Mutating an antibody Fv against an IrrE N-terminal-like domain

The starting design is an antibody Fv set against an IrrE N-terminal-like domain-containing protein from Eubacteriales. All structures and binding effects here are predictions, and none is an experimental result. Numbering runs sequentially along each chain.

Target: MNIPEIVRIGGVKYEVRYEEGLNNGTSLAYGHIDYDKTMIRLAPGLQSKQGECKTLLHEILHGVSKHFDLEIENDENTIDALARGLYMVIVDNPEMFGVVPQL

Starting design: VH: QVQLQESGPGLVKPSETLSVTCTVSGGSDSGGPEAWGWIRQPPGKGLEWIGSIFTEGGTLYNPSLKSRVTISVDTSKNQFSLKLSSVTAADTAVYYCARVKLHEDRPGQTVTPLSFDHWGQGTLVTVSS VL: DIQMTQSPSTLSASVGDSVTITCRASQSVDIYVAWYQQKPGKAPKLLIYKTSSLQSGVPSRFSGSGSGTEFTLTISSLQPDDFATYYCQQFWNLAFTFGQGTKLEIK

Predicted complex (target, then binder):
Amino acid sequence: MNIPEIVRIGGVKYEVRYEEGLNNGTSLAYGHIDYDKTMIRLAPGLQSKQGECKTLLHEILHGVSKHFDLEIENDENTIDALARGLYMVIVDNPEMFGVVPQL
Amino acid sequence: QVQLQESGPGLVKPSETLSVTCTVSGGSDSGGPEAWGWIRQPPGKGLEWIGSIFTEGGTLYNPSLKSRVTISVDTSKNQFSLKLSSVTAADTAVYYCARVKLHEDRPGQTVTPLSFDHWGQGTLVTVSS
Amino acid sequence: DIQMTQSPSTLSASVGDSVTITCRASQSVDIYVAWYQQKPGKAPKLLIYKTSSLQSGVPSRFSGSGSGTEFTLTISSLQPDDFATYYCQQFWNLAFTFGQGTKLEIK
Repeated sequence: MNIPEIVRIGGVKYEVRYEEGLNNGTSLAYGHIDYDKTMIRLAPGLQSKQGECKTLLHEILHGVSKHFDLEIENDENTIDALARGLYMVIVDNPEMFGVVPQL
Repeated sequence: QVQLQESGPGLVKPSETLSVTCTVSGGSDSGGPEAWGWIRQPPGKGLEWIGSIFTEGGTLYNPSLKSRVTISVDTSKNQFSLKLSSVTAADTAVYYCARVKLHEDRPGQTVTPLSFDHWGQGTLVTVSS
Repeated sequence: DIQMTQSPSTLSASVGDSVTITCRASQSVDIYVAWYQQKPGKAPKLLIYKTSSLQSGVPSRFSGSGSGTEFTLTISSLQPDDFATYYCQQFWNLAFTFGQGTKLEIK
């Protein structure tokens, strides 16, 4: 799975950017979604590409949950578990998602 | 058991670049993020954090030193390195490398550097003409 | 820039005593404080992290407490091996800062 420059969620275009020093005041954050600016921010250099892909999926799930007014939008543990689970489904079933397996 | 060992020049002339390398041995494990730091101690004085680097390349620098510091990692050699430019006598110190203790308060979402849980023995670098 | 100020700078005590070292942060650092022991000619050794969590292999006579701006390291029943210099350290706003150190001397 590759990191795109734009992700469309519910017809809204979210710009995907790397931001150094992304934090919540106490901890380094792997990612963040800004609904007002329609932007997804990813922290560079903290985790592998696989970790970054899972983080992007985490933020996308926040975006989807927000778009449909789902209660889970405020439940980080549920969002993270879904992001990890969906990442595995995508990687394990590439033809279903239009991803060609590498040999 | 993680072990760290510094290697450096011992003596550096003023205005030149101080360079120290840390070699990491003894496997780590977790599959989570890893980070390494440089801390120095002038003779008879306290500890000063210089900067830290994640294995994946992300850096944090002491703001007071940031303009002169570069930290890099070479995963193929299990090494990370410190370069400190434009040195003066005030940069004379024992240079320690250490492993950063990281905590994931919310796994998959955040990581918090807490402390330095394994240290090298240190190497003295003297800045003198 | 967050400063960590230790007190006292020097502390004299006898084997068997209990002592307390204080570290004050110039602004709140929540619970993100660690404590180190250093003996002459040696690297620092982590004792306590996250205010009160004991590092593996450290004797239980070492304990930490505090929050916000004020933190303490307590050493109960001092042993000869405990006479050393102690440093507090914080992590907040993407930077590590150490206190200036407290030398614990034999009386």

Heavy CDR-H3 lies along the target's 26–30 loop, where heavy Q109 and V111 make backbone hydrogen bonds to target Y30 and L28. In CDR-H2, heavy F54 rests against target L28 and L46, while heavy E56 and G58 meet the target's 45–48 loop. The light chain covers target G21, N23, T26 and L28.

1. Heavy F54L, G57I and P107I are expected to hurt badly. No reliable pose emerges, so the cause is unclear. Heavy G57 and P107 only graze the target beforehand, but replacing glycine and proline can reshape a loop.

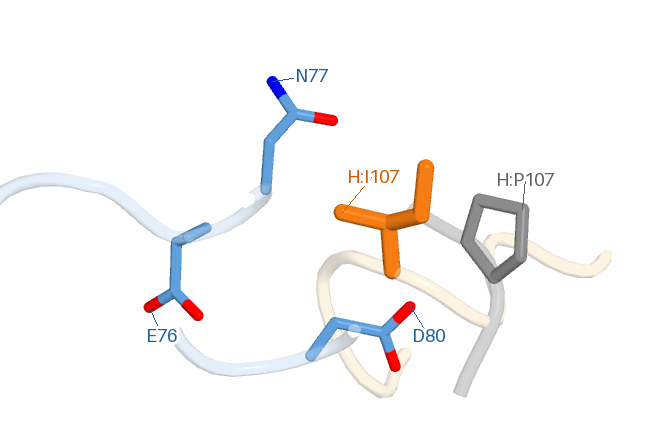
Heavy P107I near target E76, N77 and D80, with the old side chain gray, the new one orange and the target blue. Only one of the repeated predictions is pictured each time, with dashes for its possible hydrogen bonds; some don't hold up in repeat predictions, and the text doesn't count them.

2. Heavy F54L, E56D and G108Y should hurt. Heavy L54 keeps both leucine contacts and Y108 reaches target E76, but the shorter D56 gives up target L46, Q47 and S48. Heavy G58 also loses its backbone bond to target G45, suggesting a looser hold on that loop.

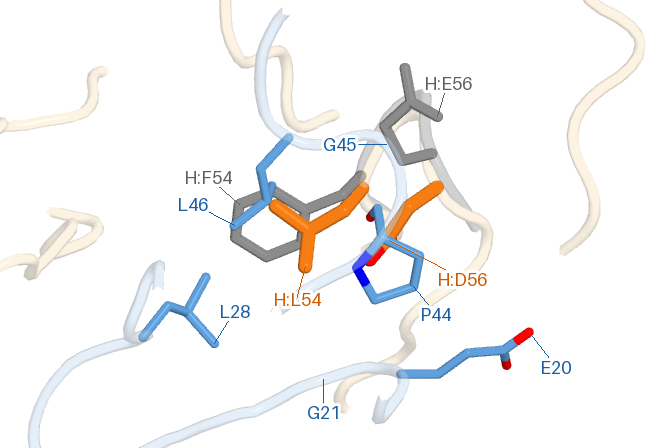
Heavy E56D and F54L near target L28, G45 and L46, with the old binder overlaid on the new pose.

3. Heavy E56R and G58L with light L94N are expected to help. Heavy R56 keeps the same partners, while L58 retains the backbone bond and adds contact with target E20, L28, G45 and L46, plausibly burying greasy surface that glycine leaves open. Light N94 trades target L28 for a hydrogen bond to target G21's backbone. All three carry forward.

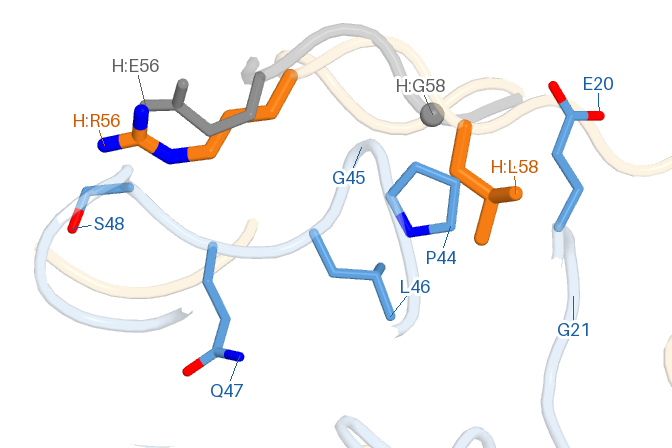
Heavy E56R and G58L beside target E20, G21 and P44 to S48.

4. With heavy L58F, heavy V111R and light F91M, the prediction is that binding suffers severely. The complex has no dependable pose. Heavy L58 and V111 both adjoin target L28, where larger side chains may not fit.

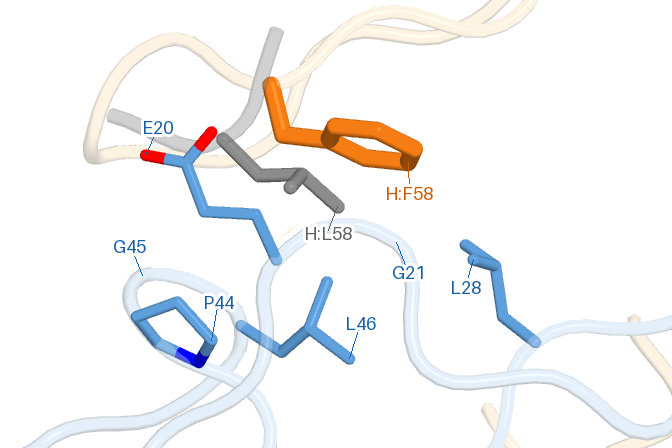
Heavy L58F near target L28, G45 and L46.

5. Heavy F54Y, G57L and L60V should also hurt a great deal, leaving the placement uncertain. Tyrosine would bring a hydroxyl toward target L28 and L46, though either mutation at the lightly contacting positions could be responsible.

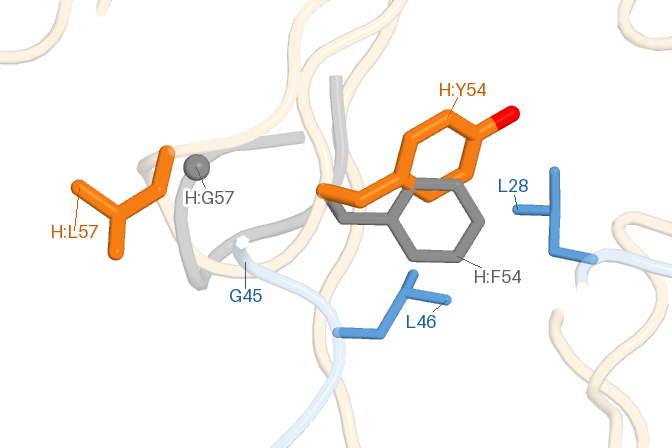
Heavy F54Y and G57L near target L28, G45 and L46.

6. Heavy F54L, L58V and T112L are expected to do major harm. There is no trustworthy pose to inspect, but two side chains covering the target's leucines shrink, and the hydroxyl available to bond with target S27 disappears.

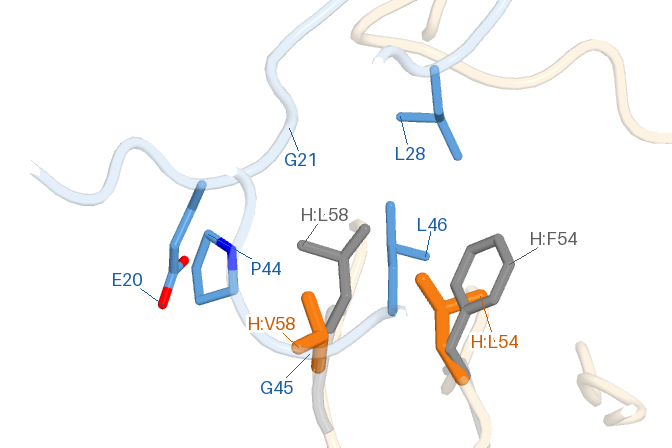
Heavy L58V and F54L near target L28 and L46, with the variant overlaid on the earlier pose.

7. Heavy L58T, R106K and P113I look set to hurt considerably. Heavy T58 bonds to the backbone of target P44 and G45 but leaves target E20 and L28, and heavy K106 loses target E76. Heavy I113 adds bonds to target T26. The new polar contacts apparently cannot repay the losses.

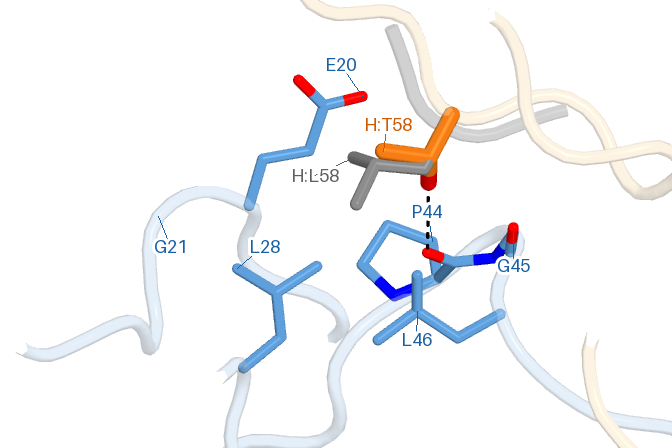
Heavy L58T near target E20, L28 and P44 to L46.

8. Heavy E104D and P113L with light W92Y are predicted to help. The shorter heavy D104 keeps its bond to target Y30 and now also lies against it, while heavy R106 gains target Y30 and Q47. Heavy L113 slips off target L28, and light Y92 keeps only target T26. A better seat around Y30 may explain the gain, and this becomes the best design so far.

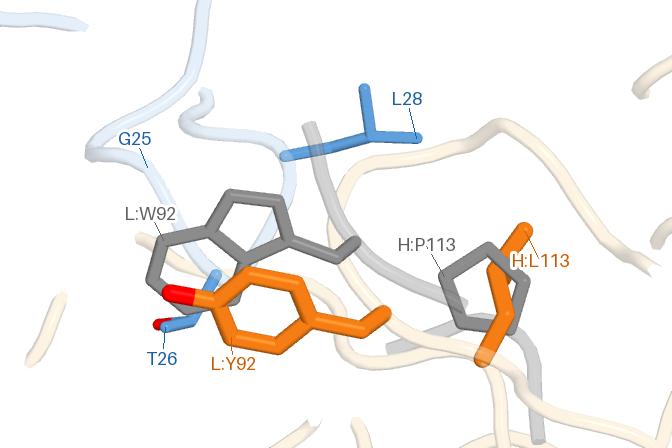
Light W92Y and heavy P113L near target G25, T26 and L28.

9. Heavy G57D and R106K plus light Y92D are expected to hurt. Heavy D57 still just brushes target G45, and light D92 leaves target T26. Heavy K106 keeps the bond to target Q47 but loses target Y30, whose ring may suit arginine's flat guanidinium group better.

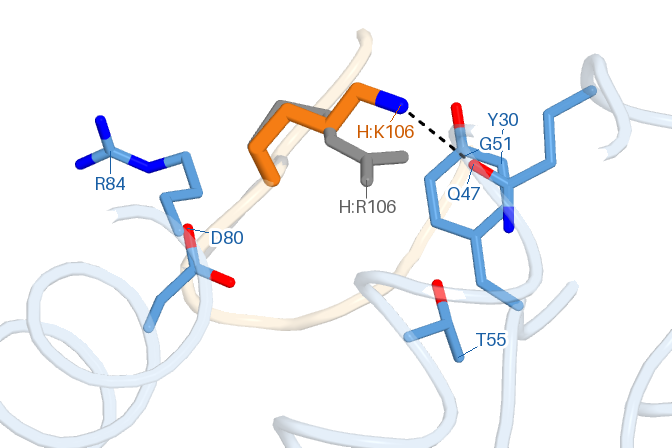
Heavy R106K near target Y30, Q47 and R84.

10. Heavy G57D and V111I plus light Y92D should make no real difference. Heavy I111 keeps its contacts and adds target L46, and light D92 now bonds to target T26's backbone. Since two mutations are shared with design 9, R106K probably hurts there, unless V111I compensates here. Nothing carries forward.

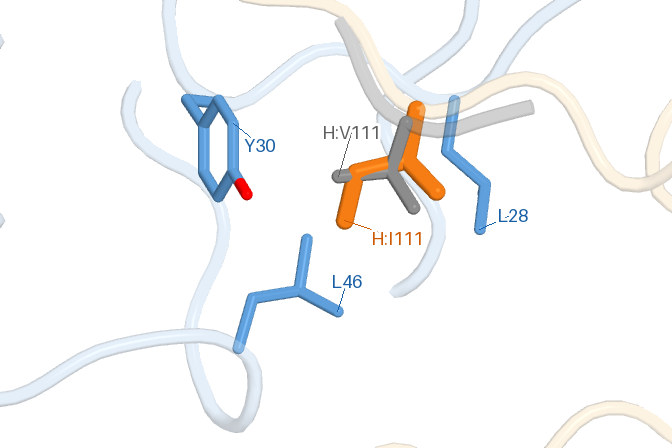
Heavy V111I beside target L28, Y30 and L46.

11. For heavy L58E, heavy R106F and light N93H, the expected harm is large. Heavy E58 puts a charge beside target L46 and loses target L28. Heavy F106 touches target Y30, K54 and R84 but cannot hydrogen-bond to target Q47. Light H93 sits clear of the target, and heavy Q109 loses its bond to target D80.

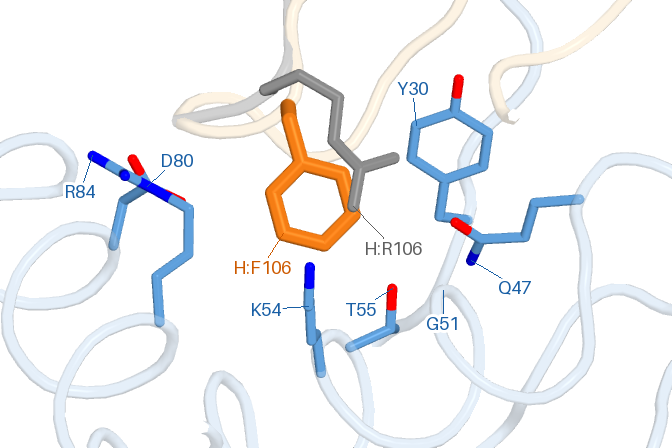
Heavy R106F among target Y30, Q47, K54 and R84.

12. Heavy R56L, G57L and R106E are predicted to hurt. Heavy L56 drops target S48, and L57 adds no contact. Heavy E106 replaces a like-charge encounter with target R84 with a salt bridge, but abandons target Y30 and Q47, which seem to matter more.

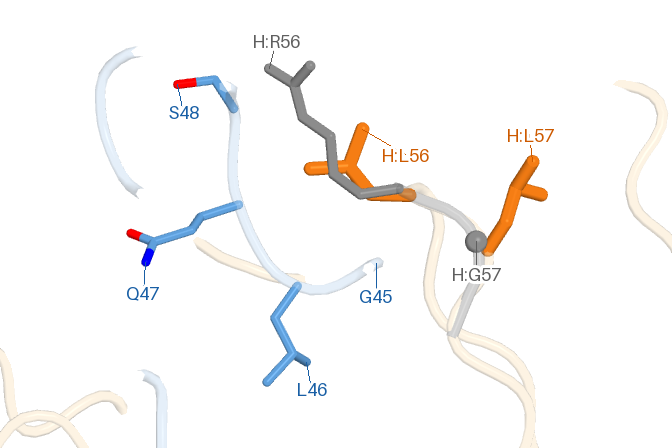
Heavy R56L and G57L along target G45 to S48.

13. Heavy G108L and S115G with light Y32E are expected to help. Heavy L108 settles against target E76, which glycine only skims, perhaps covering the glutamate's aliphatic stem. The other two positions have no lasting target contact before or after, so any contribution is likely indirect. All three join the best design so far.

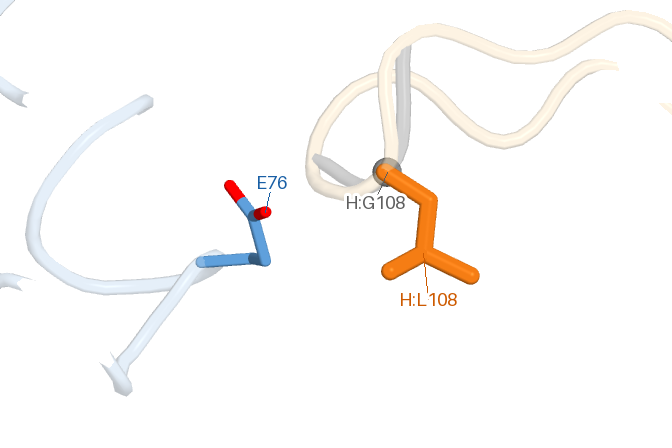
Heavy G108L next to target E76.

14. Heavy E34Q, R56E and L113P should leave binding about unchanged and are not kept. Heavy Q34 stays off the target, and E56 retains target G45 to Q47. Heavy P113 eases off target L28, which L113 touches in the best design so far, while heavy V111 picks it up. Charge at heavy 56 seems unimportant, hinting that design 3 gains through its other mutations.

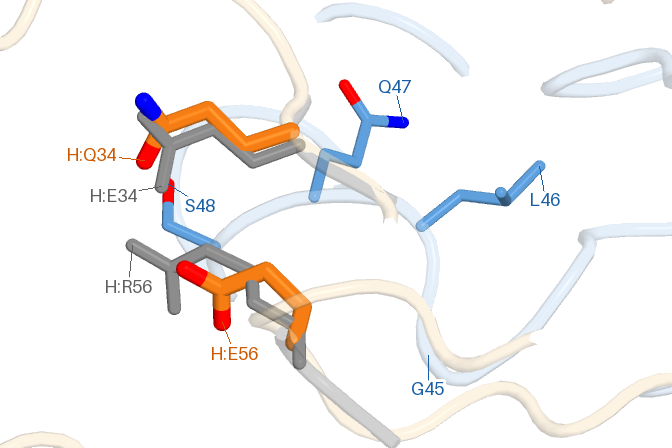
Heavy R56E and E34Q, with target G45 to S48.

15. Heavy P33W, F54K and G57D are expected to hurt sharply. Heavy W33 finds no partner and D57 remains peripheral. Heavy K54 bonds to target L46's backbone but loses target L28, and heavy R56 comes off target G45 to Q47. A charge probably suits this hydrophobic spot poorly.

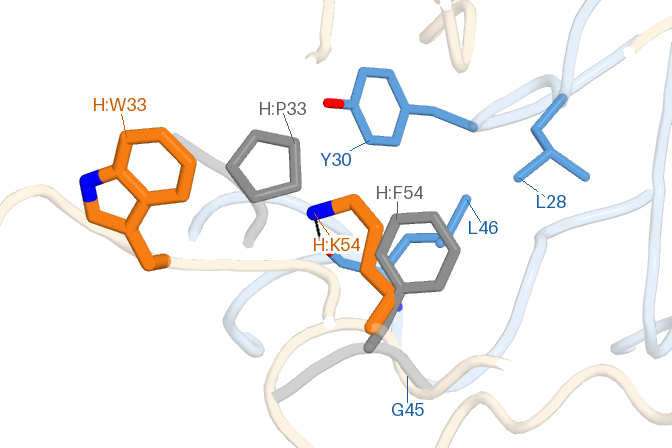
Heavy F54K and P33W near target L28, Y30 and L46.

16. Heavy F54I, L108R and Q109I should hurt. Heavy I54 loses target L28, while R108 touches target E76 without forming a salt bridge. Heavy I109 keeps the backbone bond to target Y30 but lacks the amide for bonding to target T55 and D80, a likely cost.

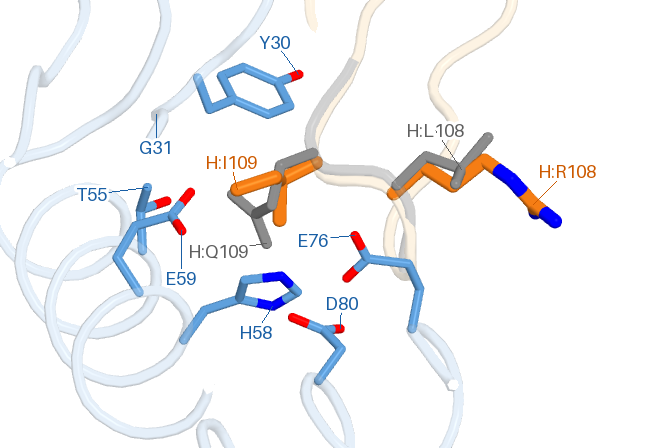
Heavy Q109I and L108R near target Y30, T55, H58, E76 and D80.

17. Heavy R106H and L113K with light Y92K are predicted to hurt substantially. Heavy H106 swaps target Y30 and Q47 for a bond to target D80, while heavy K113 stays against target L28. Light K92 largely withdraws from target G25 and T26, and light N93 and N94 lose contacts too, so both chains may contribute.

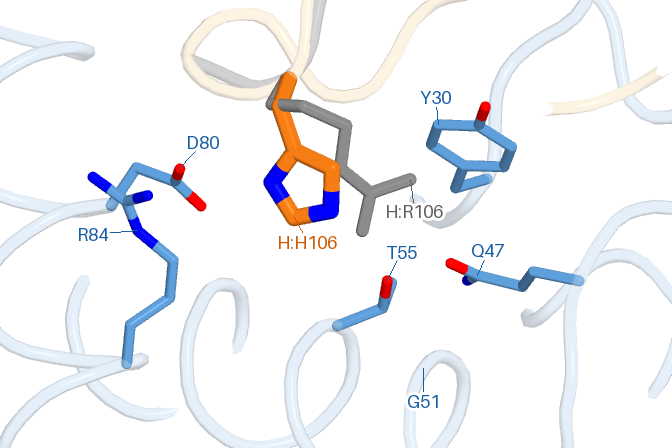
Heavy R106H near target Y30, Q47 and D80.

The best overall is design 13, with a confidently modelled interface and far better predicted binding than the start. It carries heavy E56R, G58L, E104D, G108L, P113L and S115G, and light Y32E, W92Y and L94N.

Final design: VH: QVQLQESGPGLVKPSETLSVTCTVSGGSDSGGPEAWGWIRQPPGKGLEWIGSIFTRGLTLYNPSLKSRVTISVDTSKNQFSLKLSSVTAADTAVYYCARVKLHDDRPLQTVTLLGFDHWGQGTLVTVSS VL: DIQMTQSPSTLSASVGDSVTITCRASQSVDIEVAWYQQKPGKAPKLLIYKTSSLQSGVPSRFSGSGSGTEFTLTISSLQPDDFATYYCQQFYNNAFTFGQGTKLEIK

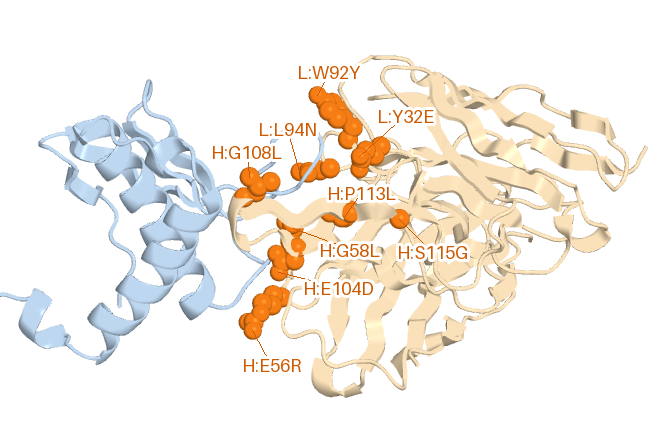
The final complex, with the target pale blue, the binder pale orange and the mutated side chains as orange spheres.

So what does this target want? The mutations come in groups, so individual preferences are inferences. The predictions favor hydrophobic cover for target L28 and L46 from heavy F54 and L58. They also favor backbone bonds from heavy L58, Q109 and V111 to target G45, Y30 and L28, respectively.

Around target Y30, the favored partners are heavy D104 and R106, with the arginine also bonding to target Q47. Heavy Q109 supplies an amide for target T55 and D80, T112 a hydroxyl for target S27, and L108 a nonpolar side chain for target E76. Light Y92, N93 and N94 line the target's 21–26 loop, with the asparagines bonding to its backbone.

Heavy 56 appears to accept either charge on a long side chain, and heavy 111 and 113 allow modest nonpolar changes. Avoid replacing heavy F54, L58 or R106, since every design that does so is predicted to bind worse, even when it gains a hydrogen bond or salt bridge.